A glutamate sits on one of the target's helices, close to a valine and a cluster of methionines, placing a negative charge beside a greasy surface. The target is a lysozyme inhibitor LprI-like N-terminal domain-containing protein from Asticcacaulis, and the binder is a 117-residue nanobody. All structures and outcomes here come from computational prediction, with no experimental check.

Target sequence: MLRYLTLAIIVFSASEAAAQSPDCVNAMTQADMNICADRDYARADAELNRIYKQVRETLKPDAKATQLLITAQRQWIGFRDATCGLEAYPNTGGSMYGMVLTTCKTGLTDARTKDLTGILER

Starting nanobody: QVQLQESGGGLVQAGGSLRLSCKASGITSRILFTTWYRQAPGKERELVALIFSNGLRMTVDSVKGRFTISRDNVQNTVYLEMNNLKPEDTAVYYCNARLRFSIDTYWGQGTQVTVSS

Predicted structure:
């Protein structure tokens, strides 16, 4: 009897409108800029992880090279965080802090992906 | 070291349009973001719009839909296109550049915008 009406059709409009991603091409609010910067970082991080896994597979038969790669990547993460902490430091406590930090990380992450991709092309 | 030069200000009737330019010279490849501010007489300097070197940009709510910020990387110039101008937009407009890895920022001299009724 109640098996058909419980979930009428409040389907997707209001929720999607409230969660709509900003248009990152045009001028936007500060909050939207932060969302766009985070999305771009997520793209860069995902691509780095994808390439890193491919490099791991390429080196897998060589345990020494694999360990060197793992060590290098761990140290690179520390470099990224410290370098971008320095870049964003003048903006500490201000509205631009997150944008500066995230944009810095994205740039270093894209550069690291390029370097690791070079290993695959050898 | 960056030098900034604003231009394009002037007197305009309400509803009119102006385009401000902020031309940068010096080590312009180090600019992280450029900001437009304005200061009306007796008021504090306020943010109007900004643009990052990666192209992300914003305008404040009071000018959204009327002002557009853009950049020409060949000419090292940041533009503020101002449409449907209102008397309350009357101010000196300043551009400011923040360089990578610097706590210092660089200011232009300002350009006057006067919107009459």
């Amino acid at each position: 009897m109640l098996r058909y009406l419980t979930l009428a059709i409040i389907v997707f409009s209001a929720s999607e409108a409230a969660a709509q991603s900003p248009d990152c091409v045009n001028a936007m609010t500060q909050a939207d800029m932060n969302i766009c910067a985070d999305r771009d970082y997520a793209r860069a991080d995902a691509e780095l992880n994808r390439i890193y896994k491919q490099v791991r597979e390429t080196l897998k038969p060589d345990a020494k090279a694999t360990q060197l790669l793992i060590t290098a990547q761990r140290q690179w993460i520390g470099f990224r965080d410290a370098t971008c902490g320095l870049e964003a430091y003048p903006n500490t406590g201000g509205s631009m802090y997150g944008m500066v930090l995230t944009t810095c990380k994205t740039g270093l992450t894209d550069a690291r992906t390029k370097d690791l991709t070079g290993i695959l092309e050898r | 070291q960056v030098q900034l030069q604003e231009s394009g200000g002037g007197l305009v009737q309400a509803g009119g349009s102006l385009r401000l330019s902020c031309k940068a010279s010096g080590i312009t490849s180090r600019i992280l973001f450029t900001t437009w501010y304005r200061q009306a007489p007796g008021k504090e300097r306020e943010l109007v719009a900004l643009i990052f070197s990666n192209g992300l940009r914003m305008t404040v709510d009071s000018v959204k839909g009327r002002f557009t910020i853009s950049r020409d990387n060949v000419q090292n110039t940041v533009y503020l296109e101002m449409n449907n101008l209102k008397p309350e937009d009357t101010a000196v407009y300043y551009c400011n550049a923040r360089l990578r890895f610097s706590i210092d920022t660089y200011w232009g001299q300002g350009t006057q915008v006067t919107v009459s009724s």

Numbering runs sequentially along each chain and follows no antibody scheme. Each design is compared with the parent, the best design up to that point. Replaced residues belong to the nanobody, and the partners they touch belong to the target.

The first design combines Leu32→Arg in CDR1 with Phe52→Tyr in CDR2. Leu32 rests against Glu87 and Val100, while Phe52 lies among Met33, Met96, Met99 and Val100. The design ranks far lower, and the model cannot place it reliably. Both replacements bring polar groups to a largely hydrophobic patch, a plausible cost that this pair cannot assign to either one.

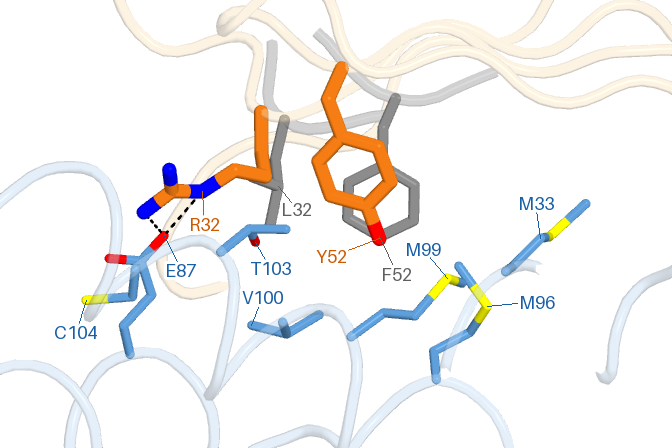
Leu32→Arg and Phe52→Tyr near the target's Glu87, Met96, Met99 and Val100, with old side chains in gray, new ones in orange and target residues in blue. In every panel, a dashed line is a polar contact in that particular model; the discussion ignores those that don't recur across predictions.

Asn54→Leu changes a CDR2 residue that only grazes the target's Thr103. The predicted effect is negative. No dependable binding mode emerges, and so slight an original contact does not explain why.

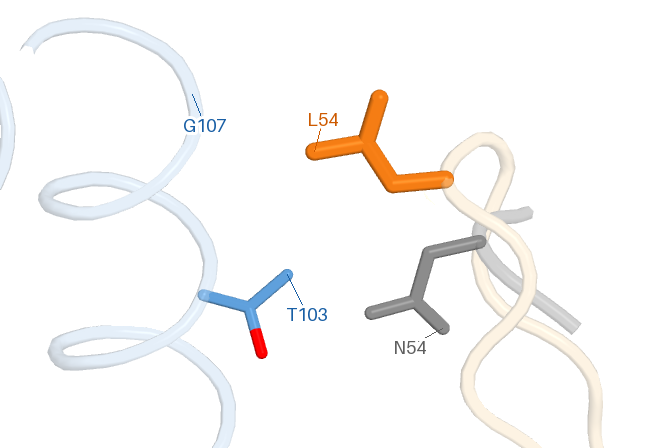
Asn54→Leu beside the target's Thr103 and Gly107.

Phe101→Leu and Ile103→Leu both fall in CDR3. Phe101 lies against Thr83, Leu86 and Glu87 and hydrogen-bonds to Glu87 through its backbone, while Ile103 touches Pro90. This design ranks lower. Leu103 still reaches Pro90, and Leu101 keeps the hydrogen bond but loses Leu86. Elsewhere, the nanobody's Leu32 leaves Val100, and its Arg57 loses a backbone hydrogen bond to Met28. A leucine at 101 may cover too little of the helix, though the two replacements are not separated.

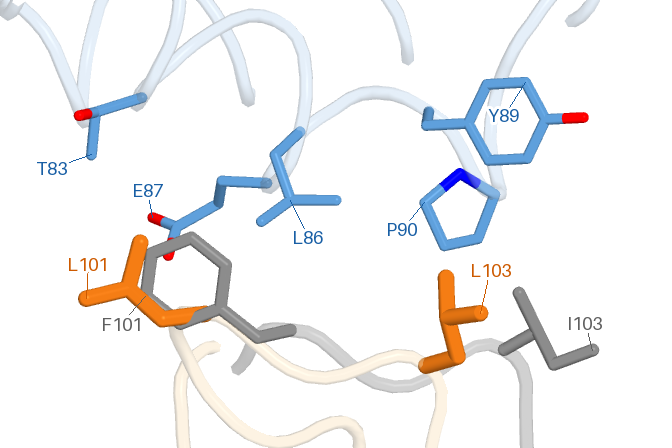
Phe101→Leu and Ile103→Leu along the target's Thr83, Leu86, Glu87 and Pro90.

Phe33→His in CDR1 comes with Met58→Asn in CDR2. Phe33 brushes Asn91 and Val100, and Met58 leans on Gln30 and Met33. The result ranks well below the parent, with its placement uncertain. Two hydrophobic side chains become polar at once, which could weaken packing at either spot.

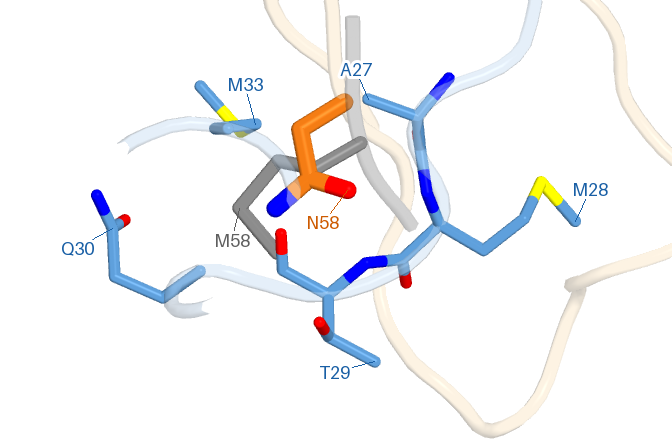
Met58→Asn near the target's Met28, Gln30 and Met33.

Asn54→Gln lengthens the amide that skims Thr103, and Phe101→Leu removes the ring lying along Thr83, Leu86 and Glu87. Together they have a negative predicted effect. Gln54 makes only glancing contact with Thr103 and Gly107, while Leu101 loses Thr83 and the backbone hydrogen bond to Glu87. The nanobody's Leu56 gains Thr103, but its Arg57 loses hold of Ala27 and Met28, and its Arg98 no longer bonds to the Glu87 backbone. The looser grip around that glutamate may account for the drop.

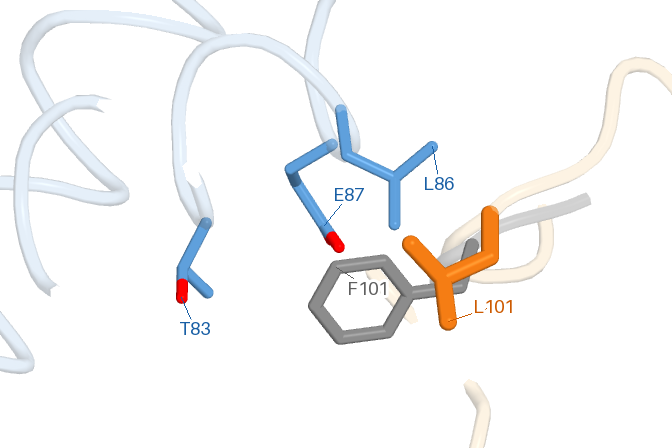
Phe101→Leu facing the target's Thr83, Leu86 and Glu87.

Leu32→Pro and Phe101→Val alter two residues that share Glu87, the first also reaching Val100 and the second Thr83 and Leu86. The predicted effect is strongly negative, and the model settles on no trustworthy complex. Both side chains are shorter, and proline also constrains the backbone, so lost coverage or a distorted loop could be responsible.

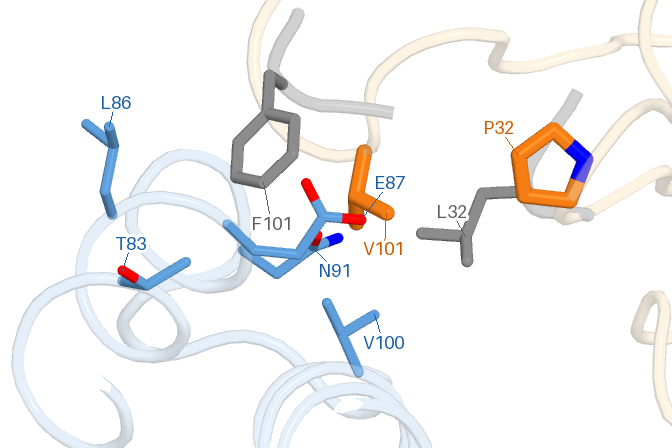
Leu32→Pro and Phe101→Val overlaid on the parent's pose, with the target's Thr83, Leu86, Glu87 and Val100.

Ile103→Trp enlarges the CDR3 residue that sits against Pro90. It ranks higher and becomes the parent. Trp103 keeps Pro90 and adds Tyr89, and the nanobody's Arg98 now forms a salt bridge with Glu87. The broad indole probably suits these two ring-bearing target residues better than isoleucine does, and it may help seat the rest of the loop.

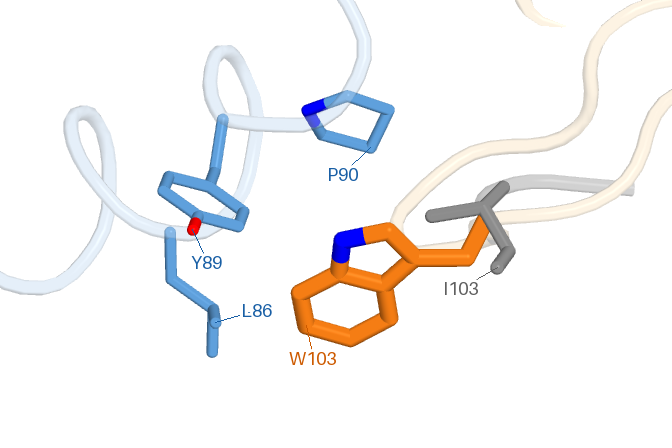
Ile103→Trp next to the target's Leu86, Tyr89 and Pro90.

Leu32→Phe is paired with Leu56→Asn in CDR2. In the parent, Leu32 touches Val100, and Leu56 lies over Cys36, Ala37 and Met99. The predicted effect is positive, and both replacements carry forward. Phe32 contacts Glu87, Thr103 and Cys104, while Asn56 rests on Thr103 and hydrogen-bonds to it. Nearby packing rearranges: the nanobody's Phe33 gains Val100, its framework Leu47 gains Met96 and its Met58 gains Met99, while its Leu50 and Phe52 give up Met33, and Phe52 also leaves Met96. A larger ring and a polar partner for the threonine could each contribute.

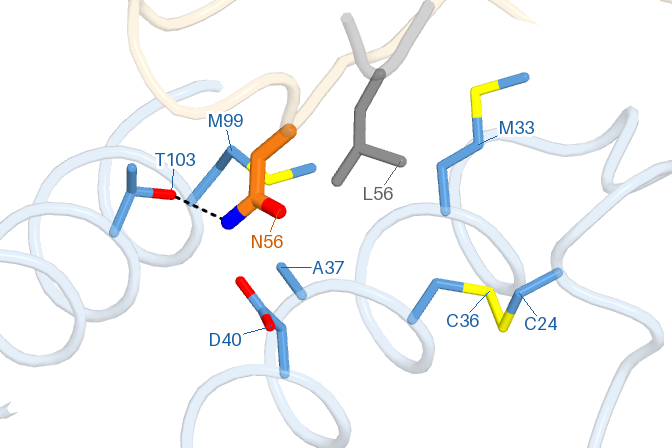
Leu56→Asn among the target's Cys36, Ala37, Met99 and Thr103.

Arg57→Phe in CDR2 accompanies Phe101→Ile. Arg57 by now only skims Val25, Met33 and Met99, whereas Phe101 lies against Thr83 and Glu87 and keeps its backbone hydrogen bond. This combination ranks much lower and yields no credible docking. Suspicion falls on position 101, since every design that removes its ring has lost ground, although always alongside another replacement.

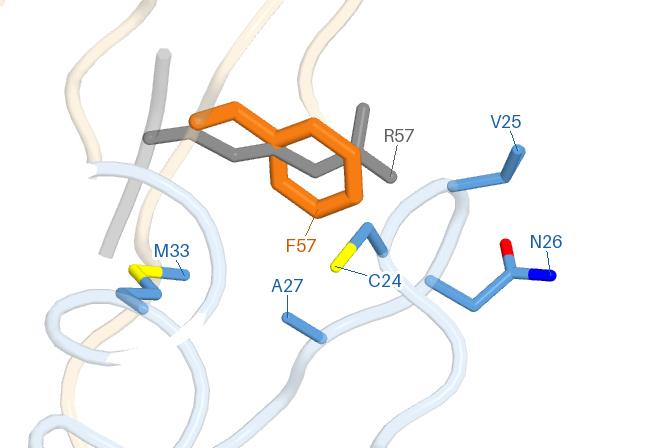
Arg57→Phe near the target's Val25, Ala27 and Met33.

Thr59→Met in CDR2 and Arg100→Asn in CDR3 change two lightly engaged residues. Thr59 brushes Met28, Gln30 and Met33, and Arg100 brushes Glu87. The design falls far down the ranking. Met59 touches Ala27 and makes a backbone hydrogen bond with Met28, the nanobody's Arg57 bonds to the Val25 backbone, and Asn100 stays marginal. Meanwhile, the nanobody's Leu47 loses Met96 and its Asn56 loses the hydrogen bond to Thr103. Those losses, or the removal of a positive charge near Glu87, may outweigh the gains, but the contacts do not fully explain so large a drop.

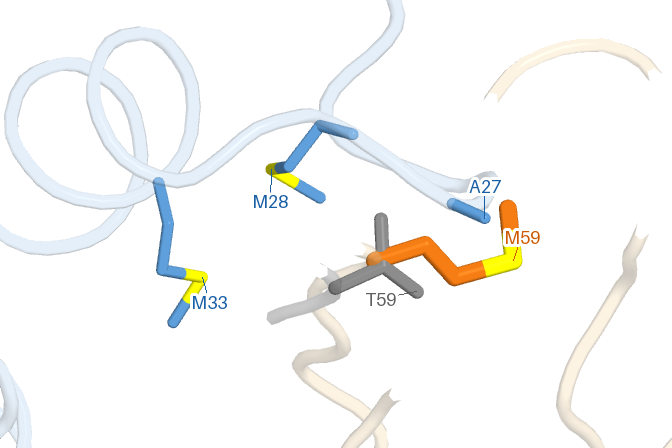
Thr59→Met beside the target's Ala27, Met28 and Met33.

Leu50→Arg and Thr59→Val both lie in CDR2, where Leu50 presses on Met96 and Thr59 sits loosely by Met28, Gln30 and Met33. The predicted effect is large and negative. The model finds no convincing arrangement of the chains. Forcing a charge against the target's methionine seems the likelier problem, though the valine cannot be cleared.

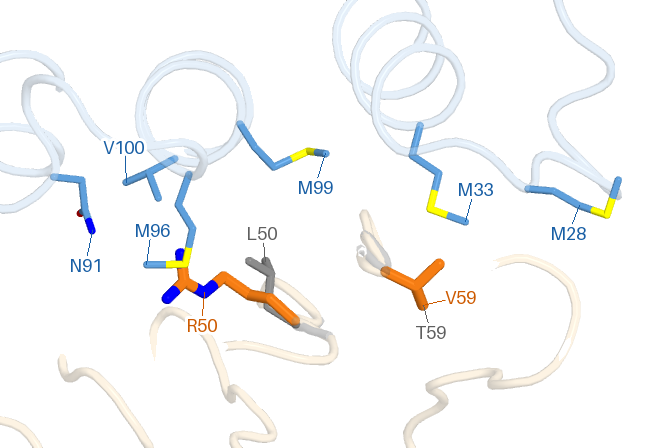
Leu50→Arg and Thr59→Val superimposed on the parent's pose, with the target's Met28, Met33 and Met96.

Leu50→Met changes the same neighbor of Met96, this time with Arg57→Phe at the position that grazes Val25, Met33 and Met99. The pair ranks higher and forms the new parent. Met50 keeps Met96, and Phe57 settles against Met33. A flexible hydrophobic chain and an aromatic ring both suit methionine partners, so either may supply the gain. Because Phe57 is acceptable here, Ile101 looks the more likely cause of the earlier drop.

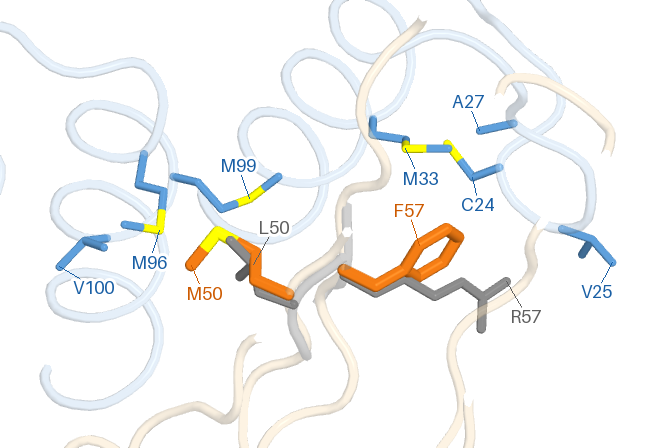
Leu50→Met and Arg57→Phe around the target's Met33, Met96 and Met99.

Arg98→Val shortens a CDR3 residue that makes a salt bridge with Glu87 and hydrogen-bonds to both the Glu87 backbone and Asn91. It ranks far beneath the parent, and its position on the target is unresolved. Valine has neither the charge nor the side-chain donors for these bonds, which suggests that they anchor the loop.

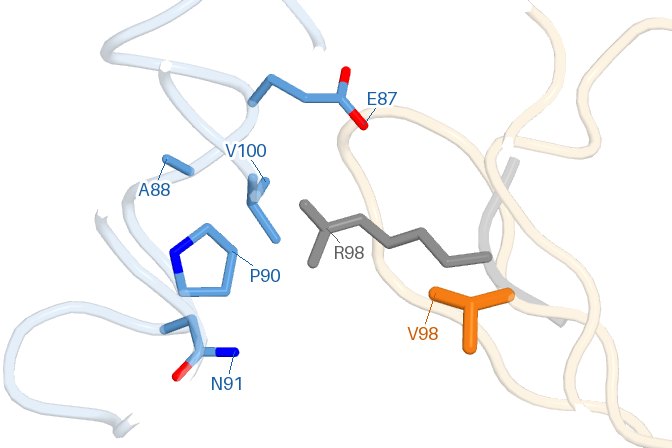
Arg98→Val facing the target's Glu87, Pro90 and Asn91.

Arg98→Tyr puts a ring and a hydroxyl in place of the same link to Glu87 and Asn91. The predicted effect is strongly negative. Tyr98 hydrogen-bonds to Glu87, including its backbone, but the salt bridge and the bond to Asn91 are gone. A neutral donor apparently cannot stand in for arginine's charged, multi-donor head.

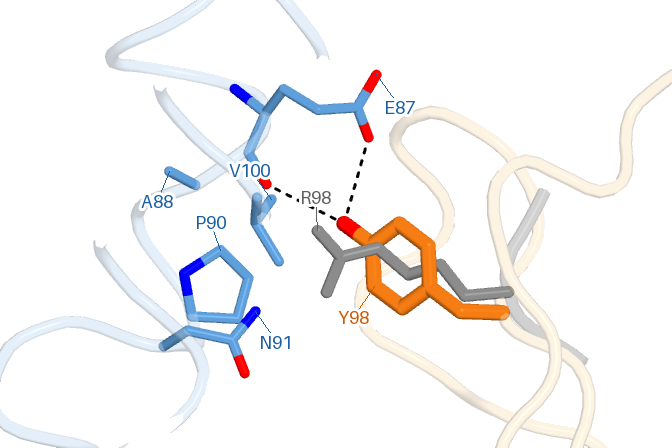
Arg98→Tyr facing the target's Glu87, Pro90 and Asn91.

Phe52→Met is combined with Ser102→Gly in CDR3. Phe52 now spans Met99, Val100 and Thr103, while Ser102 just reaches Glu87. The design ranks much lower. The nanobody shifts on the target, Met52 keeps only Thr103, and Gly102 has no lasting contact. The nanobody's Phe57 and Met58 pick up Val25 and Thr29, but its Phe33, Leu47 and Asn56 lose Val100, Met96 and Ala37, respectively. The flat ring may be needed to hold this patch in register, although glycine could also loosen CDR3.

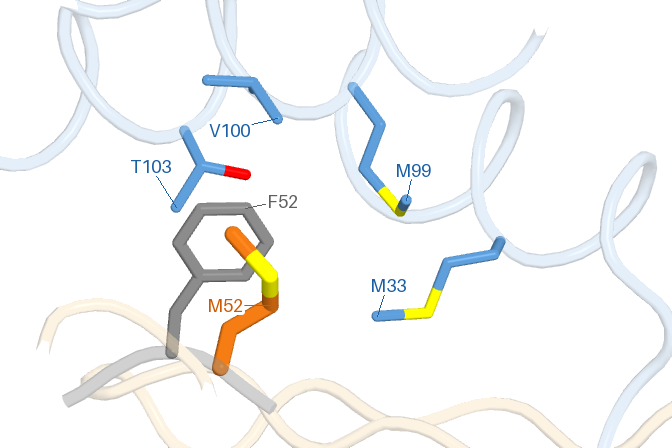
Phe52→Met near the target's Met33, Met99, Val100 and Thr103.

Phe52→Tyr, on its own, adds a hydroxyl to the ring lying against Met99, Val100 and Thr103. The predicted effect is large and negative, leaving no reliable model of the complex. The hydroxyl probably lacks room or a hydrogen-bond partner there. This replacement could also have been enough to sink the first design, so the effect of Arg32 remains unknown.

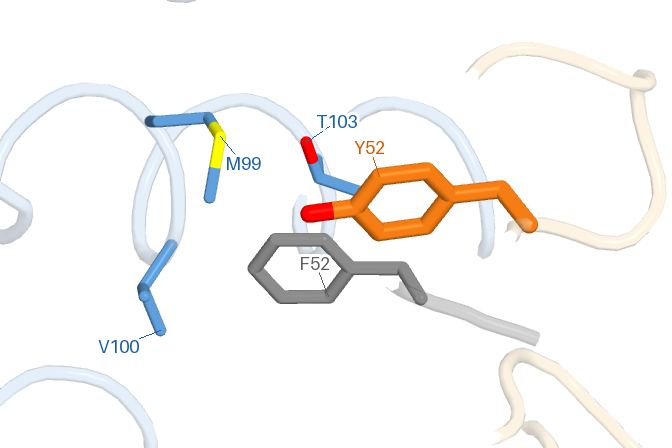
Phe52→Tyr against the target's Met99, Val100 and Thr103.

The best design overall carries Leu32→Phe, Leu50→Met, Leu56→Asn, Arg57→Phe and Ile103→Trp. It ranks far higher than the starting nanobody, and its interface is predicted with confidence.

Final sequence: QVQLQESGGGLVQAGGSLRLSCKASGITSRIFFTTWYRQAPGKERELVAMIFSNGNFMTVDSVKGRFTISRDNVQNTVYLEMNNLKPEDTAVYYCNARLRFSWDTYWGQGTQVTVSS

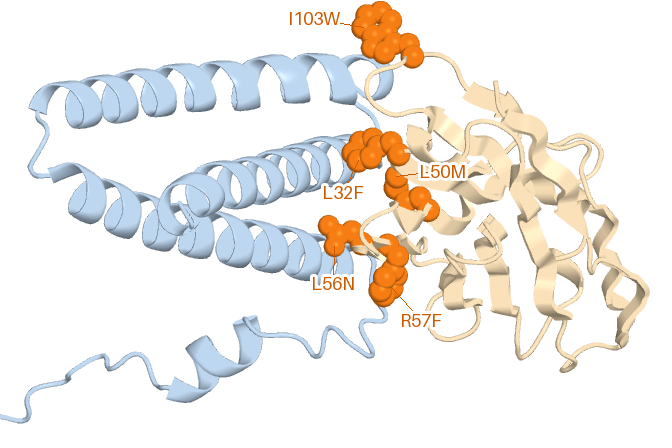
The whole final complex, with the target in pale blue, the nanobody in pale orange and the side chains that differ from the start as orange spheres.

On this target, the predictions favor a charged anchor beside close hydrophobic packing. The clearest preferences come from single replacements. Nanobody position 98 favors arginine, bonded to the target's Glu87 and Asn91. Position 52 favors phenylalanine against Met99, Val100 and Thr103. Position 103 favors tryptophan, which in the final model covers Leu86, Tyr89 and Pro90 and hydrogen-bonds to the Leu86 backbone. Position 54 favors asparagine, which in that model hydrogen-bonds to Asp40.

Paired replacements give softer support for the rest. They favor phenylalanine at nanobody position 101 along the target's Thr83 and Glu87, phenylalanine at 32 near Glu87, Thr103 and Cys104, and asparagine at 56 as a partner for Thr103. The target's Met33, Met96 and Met99 appear to suit hydrophobic neighbors, supplied by the nanobody's Leu47, Met50, Phe57 and Met58.

The predictions argue against valine or tyrosine at nanobody position 98, tyrosine at 52 and leucine at 54. More tentatively, they disfavor smaller aliphatic side chains at 101 and charged or polar ones at 33, 50 and 58. A light contact is no guarantee that a position is free to change.